# Antibody Fv substitutions against a bacterial phage-related protein

Target, a bacterial phage-related protein (residues unprefixed): MIYPNNIEYKIKFYKDSQTGKSPVLEYIDNLNRKERAKILKYIEFLREHEGYLDEPYSKHIKGKIRELRVDFSKNRFRIFYFIFIEKTIILLHAFLKKTEKTPIQDIKRAEANYCDVLNNAKLYE

Starting Fv (heavy chain H:, light chain L:, each numbered sequentially): VH: QVQLVQSGAEVKKPGASVKVSCKAFGYISPGNLIHWVRQAPGQGLEWVGWIMPYNGKTNYAQKFQGRVTMTRDTSISTAYMELSRLRSDDTAVYYCARSRFKLDGFRIWGQGTMVTVSS VL: DIQMTQSPSSVSASVGDRVTIACRASESVLIWLNWYQQRPGKAPQLLIYAAKRLESGVPSRFSGSGSGTDFTLTINSLQPEDFATYYCQQNNSYPLTFGGGTKLEIK

Predicted starting complex, target first:
């Protein structure tokens, strides 16, 4: 039998170790209310499913980095995340996808943020 | 809390196939994976691949591509590994193990299944 | 594929000794290194994950350290139940790969 165990998983936002700012949180805060509401609902949905959703809602990108996909109207919102130790989902980078291919620069940003998390892991425990 | 119980030992001739089962007891979440790891007598551990029981997706080590098939039956919470065209160097204990998600550690292991391939 | 090299392949020690086992990755695995203990005739058991974090129920005499390519497992004040084979494993990328093992024997 397989069913979600969402009570133990947590969502955390990457926080830049030098500036203290959370770029995903800031991105979400700058969206209109309807866009923000849908993105927050899908983040909770991701938490409830322990960081794994079937396509088209989530997909693997590279290494440990996965993508949460939230479409609203004609906007294709993308949030890169990974599953950290202790059942923690860390949201790394958010952007609006304008092409069919994931831009290399967004992947590299997510990778940099991922390394910053690992170098400061105690902040996410 | 979660247990993995494997099928019994097998003796096979070269060229045959073997299918080992791994029954999960207890709660399983959608992201969980069942891995297969083998250990030849007196040797170390070798990862064979995984299956995600939730959706049946698999990932095989390249060494085993074309010879291994992993399946599952969700109605009885059982994963299977079938290895075909057996050779004597496939003689090993085959373990199933569970991880919570992709690229996680193996926290729960089955007891192992000895597969002996001999003429 | 990321190759994992363990040293030594075996070590003889007495109860109460301190033992250090090394594991080296052929390329960086960041912190994504696990240690397993395997007693004779038994399945492996996860001991340490993320290079240095003890799995639930693992005694504090076990510790892990390192990042990148060089990792160590240390057992302080060896106990009789610690005589087993120890494997490192990287979980940074597929295929998942194990070290060759270090057998810890009673002297």
């Amino acid at each position: 039998m397989i069913y979600p165990n969402n009570i133990e998983y947590k969502i955390k936002f990457y926080k830049d170790s030098q500036t203290g700012k959370s770029p995903v949180l800031e991105y979400i805060d700058n969206l209109n209310r309807k866009e923000r509401a849908k993105i927050l609902k899908y983040i909770e949905f991701l938490r409830e499913h322990e960081g794994y959703l079937d396509e088209p809602y989530s997909k693997h990108i590279k290494g440990k980095i996965r993508e949460l996909r939230v479409d609203f109207s004609k906007n294709r919102f993308r949030i890169f995340y990974f599953i950290f130790i202790e059942k923690t989902i860390i949201l790394l980078h958010a952007f609006l996808k304008k092409t069919e291919k994931t831009p290399i620069q967004d992947i590299k940003r997510a990778e940099a943020n991922y390394c910053d998390v690992l170098n400061n892991a105690k902040l996410y425990e | 809390q979660v247990q993995l119980v494997q099928s019994g030992a097998e003796v096979k001739k070269p060229g045959a196939s073997v299918k080992v089962s791994c029954k999960a007891f207890g709660y399983i979440s959608p992201g969980n994976l069942i891995h297969w790891v083998r250990q030849a007598p007196g040797q170390g551990l070798e990862w064979v691949g995984w299956i995600m029981p939730y959706n049946g997706k698999t990932n095989y080590a390249q060494k085993f591509q074309g010879r291994v098939t992993m399946t599952r039956d969700t109605s009885i919470s059982t994963a299977y590994m079938e290895l075909s065209r057996l050779r004597s160097d496939d003689t090993a204990v085959y373990y199933c193990a569970r991880s919570r998600f992709k690229l996680d550690g193996f926290r729960i292991w089955g007891q192992g299944t000895m597969v002996t391939v001999s003429s | 594929d990321i190759q994992m090299t363990q040293s030594p392949s075996s070590v003889s020690a007495s109860v109460g000794d301190r033992v250090t086992i090394a594991c080296r990755a052929s390329e960086s695995v960041l912190i994504w290194l696990n240690w397993y203990q395997q007693r004779p005739g038994k399945a492996p058991q996860l001991l340490i994950y993320a290079a240095k974090r003890l799995e639930s129920g693992v005694p504090s005499r076990f510790s892990g350290s390192g990042s990148g390519t060089d990792f160590t497992l240390t057992i302080n004040s060896l106990q009789p139940e610690d005589f087993a084979t120890y494997y490192c494993q990287q979980n940074n990328s597929y295929p998942l790969t194990f070290g060759g093992g270090t057998k810890l024997e009673i002297k």

All structures and outcomes here are computed predictions, untested by experiment.

## H:P30R and H:G31A

In CDR-H1, H:P30 and H:G31 only graze target Y52. If we introduce H:P30R and H:G31A, should we expect the binder to improve?

Yes, improvement is expected, and both carry forward. H:R30 packs against the target's Y3 and H49, H:A31 brushes E50 and Y52, and H:Y54 loses its packing on D54. Arginine's reach may help, but neither substitution is tested alone.

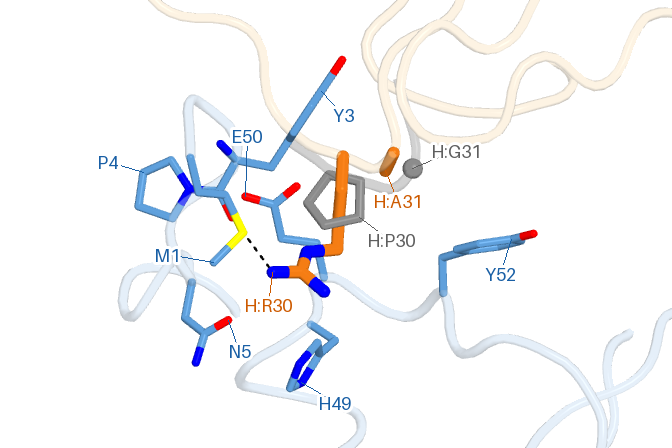
H:P30R and H:G31A near target Y3, H49, E50 and Y52, with old side chains gray, new ones orange and target residues blue. Throughout, dashed lines are the polar contacts of just the one model drawn; the text counts only contacts that most of the models share.

## L:R53K

L:R53 in CDR-L2 lies against I85 and E125, forming a salt bridge with the latter. How would binding shift with L:R53K?

It would likely weaken. Lysine keeps the bridge and the I85 contact but stops packing against E125, while several contacts elsewhere rearrange. Arginine's broader tip may cover this patch better.

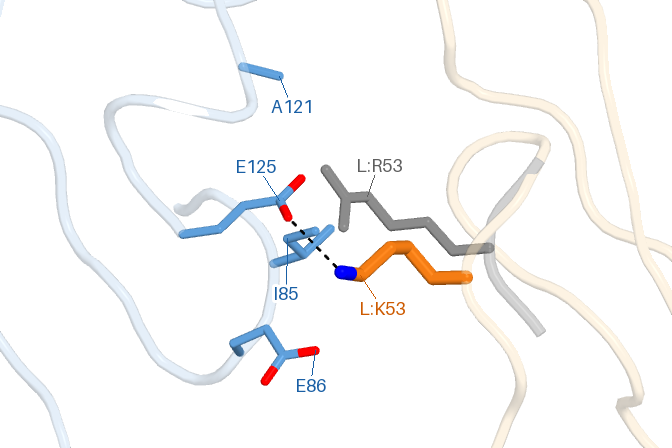
L:R53K beside target I85 and E125.

## L:W32F

L:W32 in CDR-L1 rests on K64, F84 and L118 and hydrogen-bonds to Y114. Does L:W32F weaken or strengthen binding?

It greatly weakens predicted binding. The mutant cannot be placed reliably on the target, so its contacts are unknown. Phenylalanine is smaller and lacks the indole NH, and either loss could matter.

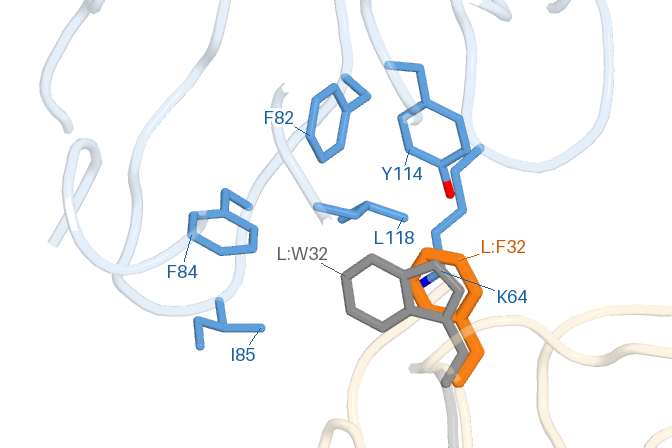
L:W32F laid onto the earlier design's pose, with target K64, F84, Y114 and L118.

## H:M52L

H:M52 in CDR-H2 leans on the target's Y52. Where does the H:M52L mutant land relative to the best design so far?

It is predicted to be on par, and methionine stays. Leucine meets the same tyrosine, suggesting that a hydrophobic side chain of similar size can do this job.

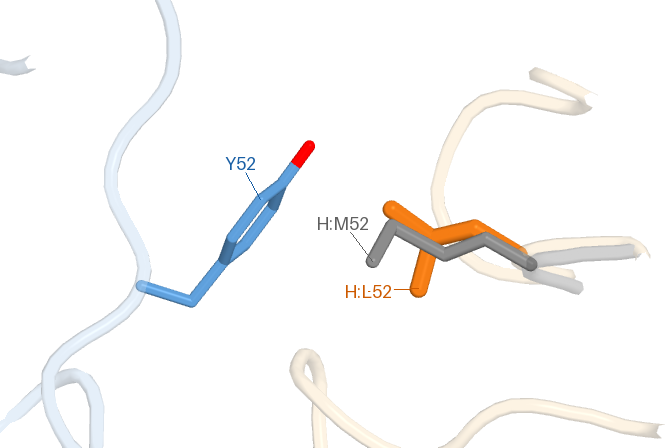
H:M52L next to target Y52.

## L:N91D

L:N91 in CDR-L3 makes only light contact with K64. Is L:N91D expected to enhance or reduce affinity?

It is expected to enhance it, and is kept. Aspartate forms a salt bridge with K64, the likely source of the gain. Elsewhere, H:R30 gains a hydrogen bond to N5 and H:F101 packs against R66, while H:L103 loses its packing on K64 and L:W32 on L118.

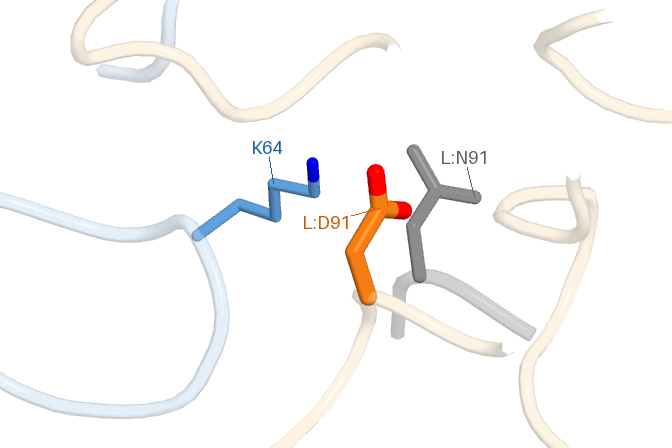
L:N91D beside target K64.

## H:P53L and L:W32F

H:P53 in CDR-H2 skims Y3, while L:W32 packs against K64 and hydrogen-bonds to Y114. Can you tell whether binding gets worse or better with H:P53L and L:W32F?

Far worse, most likely. H:L53 still only skims Y3, and H:R30 loses its bond to N5. L:F32 touches K64, Y114 and L118 but makes no hydrogen bond. Its earlier result alone makes it the main suspect, though H:P53L may contribute.

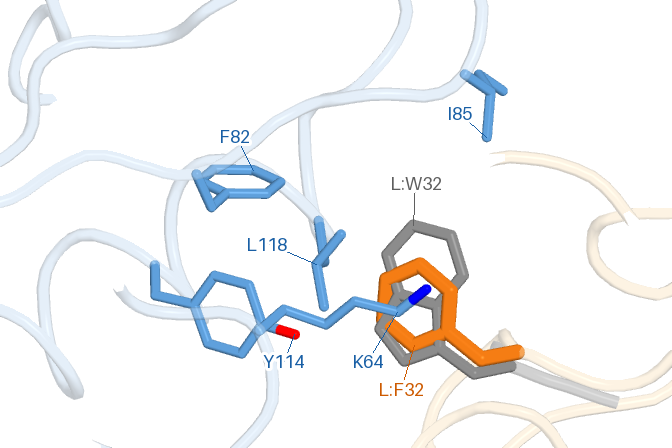
L:W32F among target K64, Y114 and L118.

## H:A31Y

H:A31 now sits against E50. If we introduce H:A31Y, should we expect a better binder?

Yes, a gain is expected, and tyrosine carries forward. It packs across the target's H49, E50 and Y52 and hydrogen-bonds to H49. In this design, the ring plausibly helps by covering surface beyond alanine's reach.

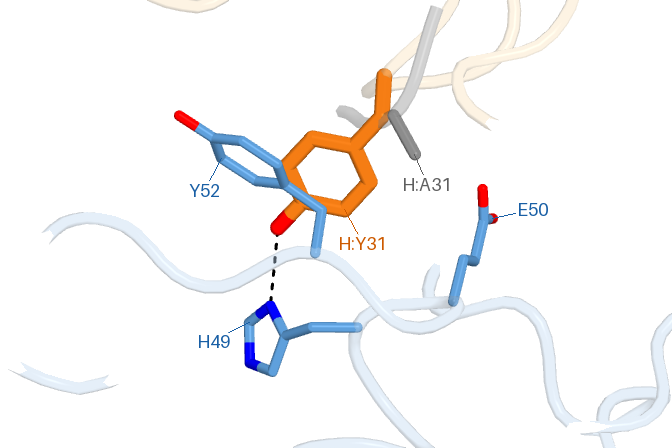
H:A31Y with target H49, E50 and Y52.

## H:Y31W

H:Y31 spans those three residues and bonds to target H49. How would binding shift if the binder took on H:Y31W?

It would probably weaken. Tryptophan covers the same residues and hydrogen-bonds to the H49 backbone. Such similar contacts do not explain the decline, although the bulkier ring may fit less comfortably.

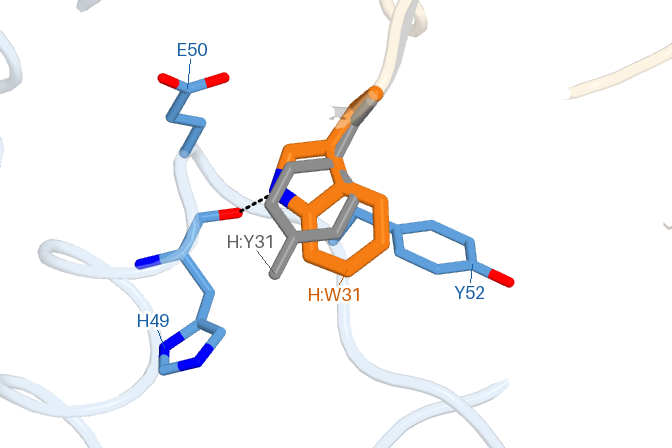
H:Y31W with target H49, E50 and Y52.

## L:N92G

L:N92 in CDR-L3 brushes G63, K64 and Y114. Does L:N92G weaken or strengthen binding?

It weakens modelled binding. Glycine still grazes G63 and K64 but no longer Y114, while H:I28 gains packing on M1 and L:W32 on L118. These contacts explain little, but glycine may leave the loop too flexible.

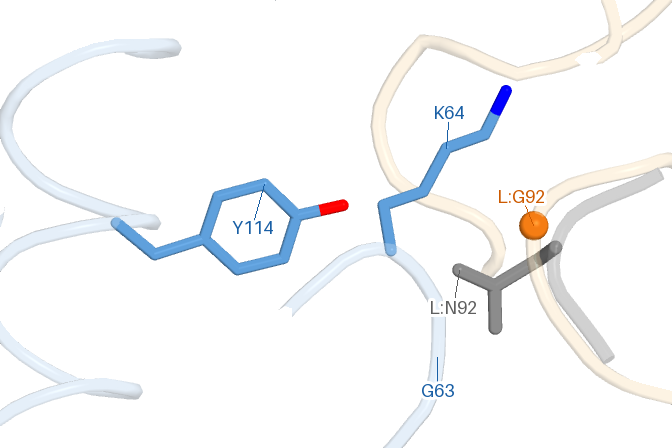
L:N92G near target G63, K64 and Y114.

## H:R100K and L:R53Y

H:R100 in CDR-H3 lies near the likewise positive K87, and L:R53 touches I85 and pairs with E125. Where does a mutant with H:R100K and L:R53Y land relative to the best design so far?

Far below it, by prediction. H:K100 grazes Y9, E50 and K87. L:Y53 packs against I85 and E125, trading the salt bridge for a hydrogen bond. The pose shifts, and H:Y31 loses its bond to target H49, as does H:N55 to Y52 and D54. Losing the charge pair may be responsible, but the two effects cannot be separated.

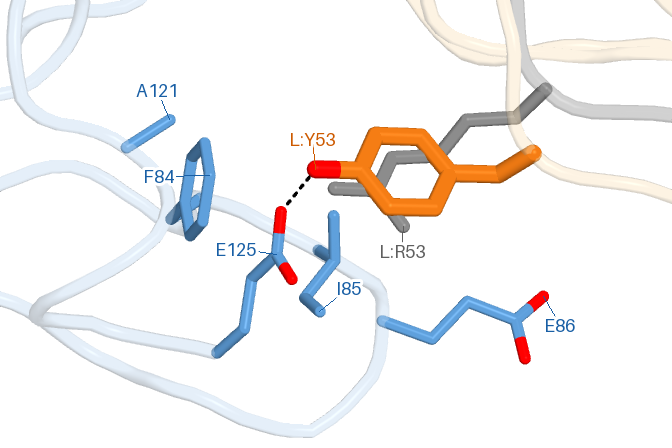
L:R53Y beside target I85 and E125.

## H:M52V

H:M52 still rests on target Y52. Is H:M52V expected to raise or lower affinity?

It is expected to lower it sharply. Valine makes no lasting target contact, and L:D91 loses its backbone hydrogen bond to K64. Since leucine is tolerated, the shorter, beta-branched valine probably lacks the necessary reach.

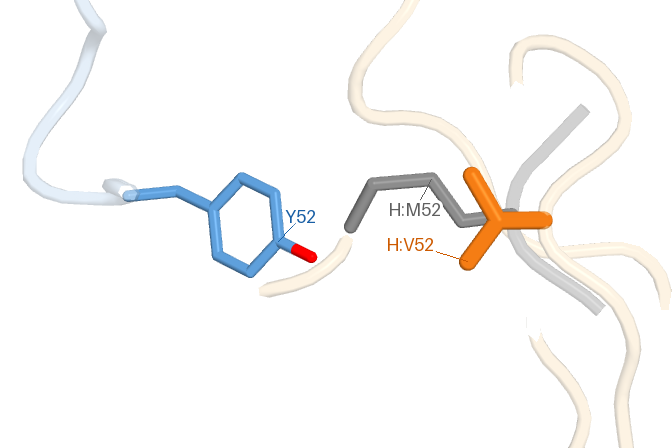
H:M52V and target Y52.

## L:W32D

L:W32 lies against K64 and hydrogen-bonds to Y114. Would you say binding gets worse or better with L:W32D?

Much worse, most likely. Aspartate touches both residues, bonds to Y114 and adds a salt bridge to K64. Yet the pose shifts, and the bonds from H:Y31 to target H49 and H:N55 to D54 disappear. Polar contacts apparently cannot replace the large indole ring.

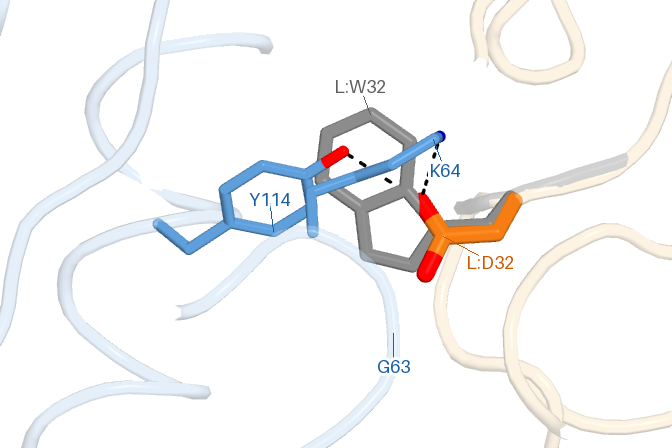
L:W32D near target G63, K64 and Y114, with the old binder laid onto the new pose.

## H:K102D

H:K102 in CDR-H3 packs against I83 and F84, close to the positive K64. If we introduce H:K102D, should we expect improvement?

Yes, improvement is predicted, and the substitution stays. Aspartate touches I83 and has a backbone hydrogen bond to K64. H:Y54 gains contact with target Y52, and H:R100 packs against and bonds to Y9. Reversing the charge probably relieves repulsion near K64 and R66.

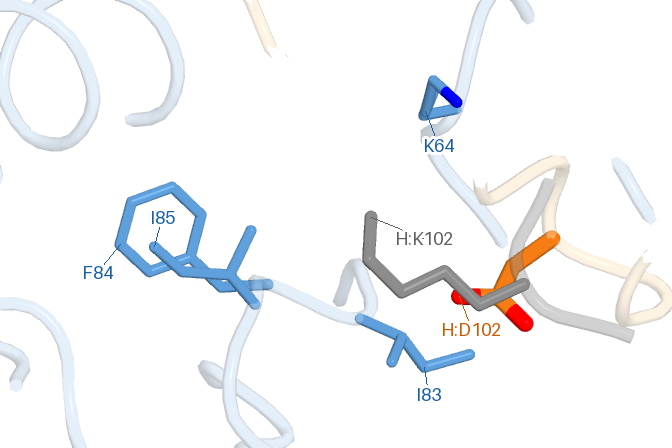
H:K102D near target K64, I83 and F84.

## H:Y31A

H:Y31 still covers the target's H49, E50 and Y52 and bonds to H49. How would binding shift with H:Y31A?

It would probably not shift appreciably, and tyrosine is retained. Alanine merely brushes E50 and Y52, so the contacts do not explain the tie. Tyrosine's earlier advantage may depend on the surrounding design, which now includes H:D102.

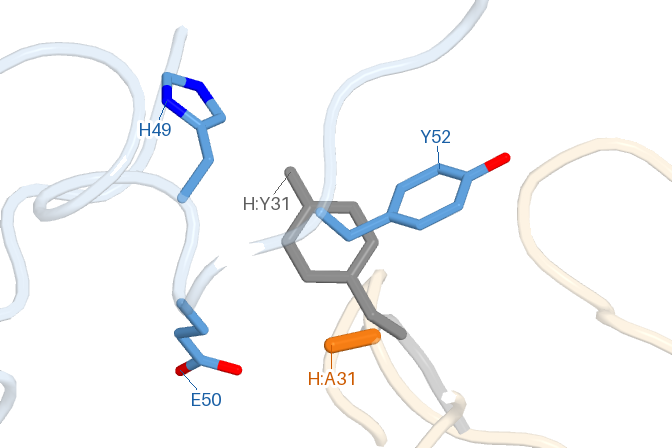
H:Y31A with target H49, E50 and Y52.

## H:F101H, H:G105F, L:K52Y and L:R53K

In CDR-H3, H:F101 packs against G51, Y52, R66 and I83, while H:G105 has no stable target contact. Nor does L:K52 in CDR-L2, whose neighbor L:R53 touches I85 and pairs with E125. Do H:F101H, H:G105F, L:K52Y and L:R53K together weaken or strengthen binding?

They strengthen predicted binding, and all are kept. H:H101 touches Y52, R66 and I83 and hydrogen-bonds to R66, while H:F105 grazes I85. L:Y52 lies against A121, K122 and E125, bonding to the last, and L:K53 packs against I85 and E125 with the salt bridge intact. Elsewhere, H:K57 bonds to target Y52 and pairs with D54, while H:R100 leaves Y9. No single substitution can take the credit, and since L:R53K alone scores worse in an earlier design, the others may be compensating for it.

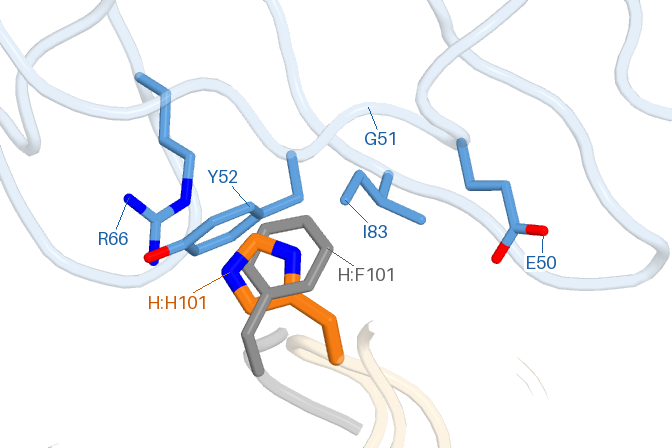
H:F101H among target G51, Y52, R66 and I83.

## What this target wants from a binder

The best design overall is predicted to bind far better than the start, with a confidently modelled interface. It carries H:P30R, H:G31Y, H:F101H, H:K102D, H:G105F, L:K52Y, L:R53K and L:N91D.

Its sequence: VH: QVQLVQSGAEVKKPGASVKVSCKAFGYISRYNLIHWVRQAPGQGLEWVGWIMPYNGKTNYAQKFQGRVTMTRDTSISTAYMELSRLRSDDTAVYYCARSRHDLDFFRIWGQGTMVTVSS VL: DIQMTQSPSSVSASVGDRVTIACRASESVLIWLNWYQQRPGKAPQLLIYAAYKLESGVPSRFSGSGSGTDFTLTINSLQPEDFATYYCQQDNSYPLTFGGGTKLEIK

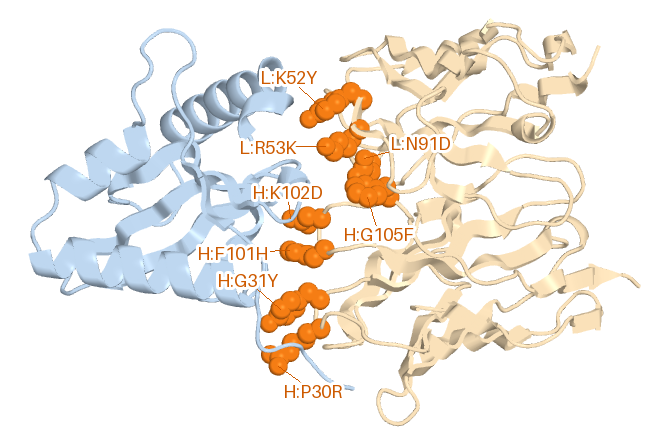
The final complex, with the target pale blue, the binder pale orange and side chains that differ from the start as orange spheres.

The predictions favor tryptophan at L:32, against K64, F82, F84 and L118 and bonded to Y114. They favor acids facing the target's basic patch, where L:D91 pairs with K64 and H:D102 with R66. Target Y52 calls for a hydrophobic side chain with enough reach at H:52, either methionine or leucine, and E125 appears to suit a positive charge at L:53.

H:R30, H:H101 and L:Y52 contribute contacts, but are supported only as parts of combinations. At H:31, tyrosine helps in one design and ties with alanine in another.

The predictions argue most strongly against phenylalanine or aspartate at L:32, valine at H:52, and H:R100K combined with L:R53Y. They also disfavor tryptophan at H:31, glycine at L:92 and L:R53K on its own.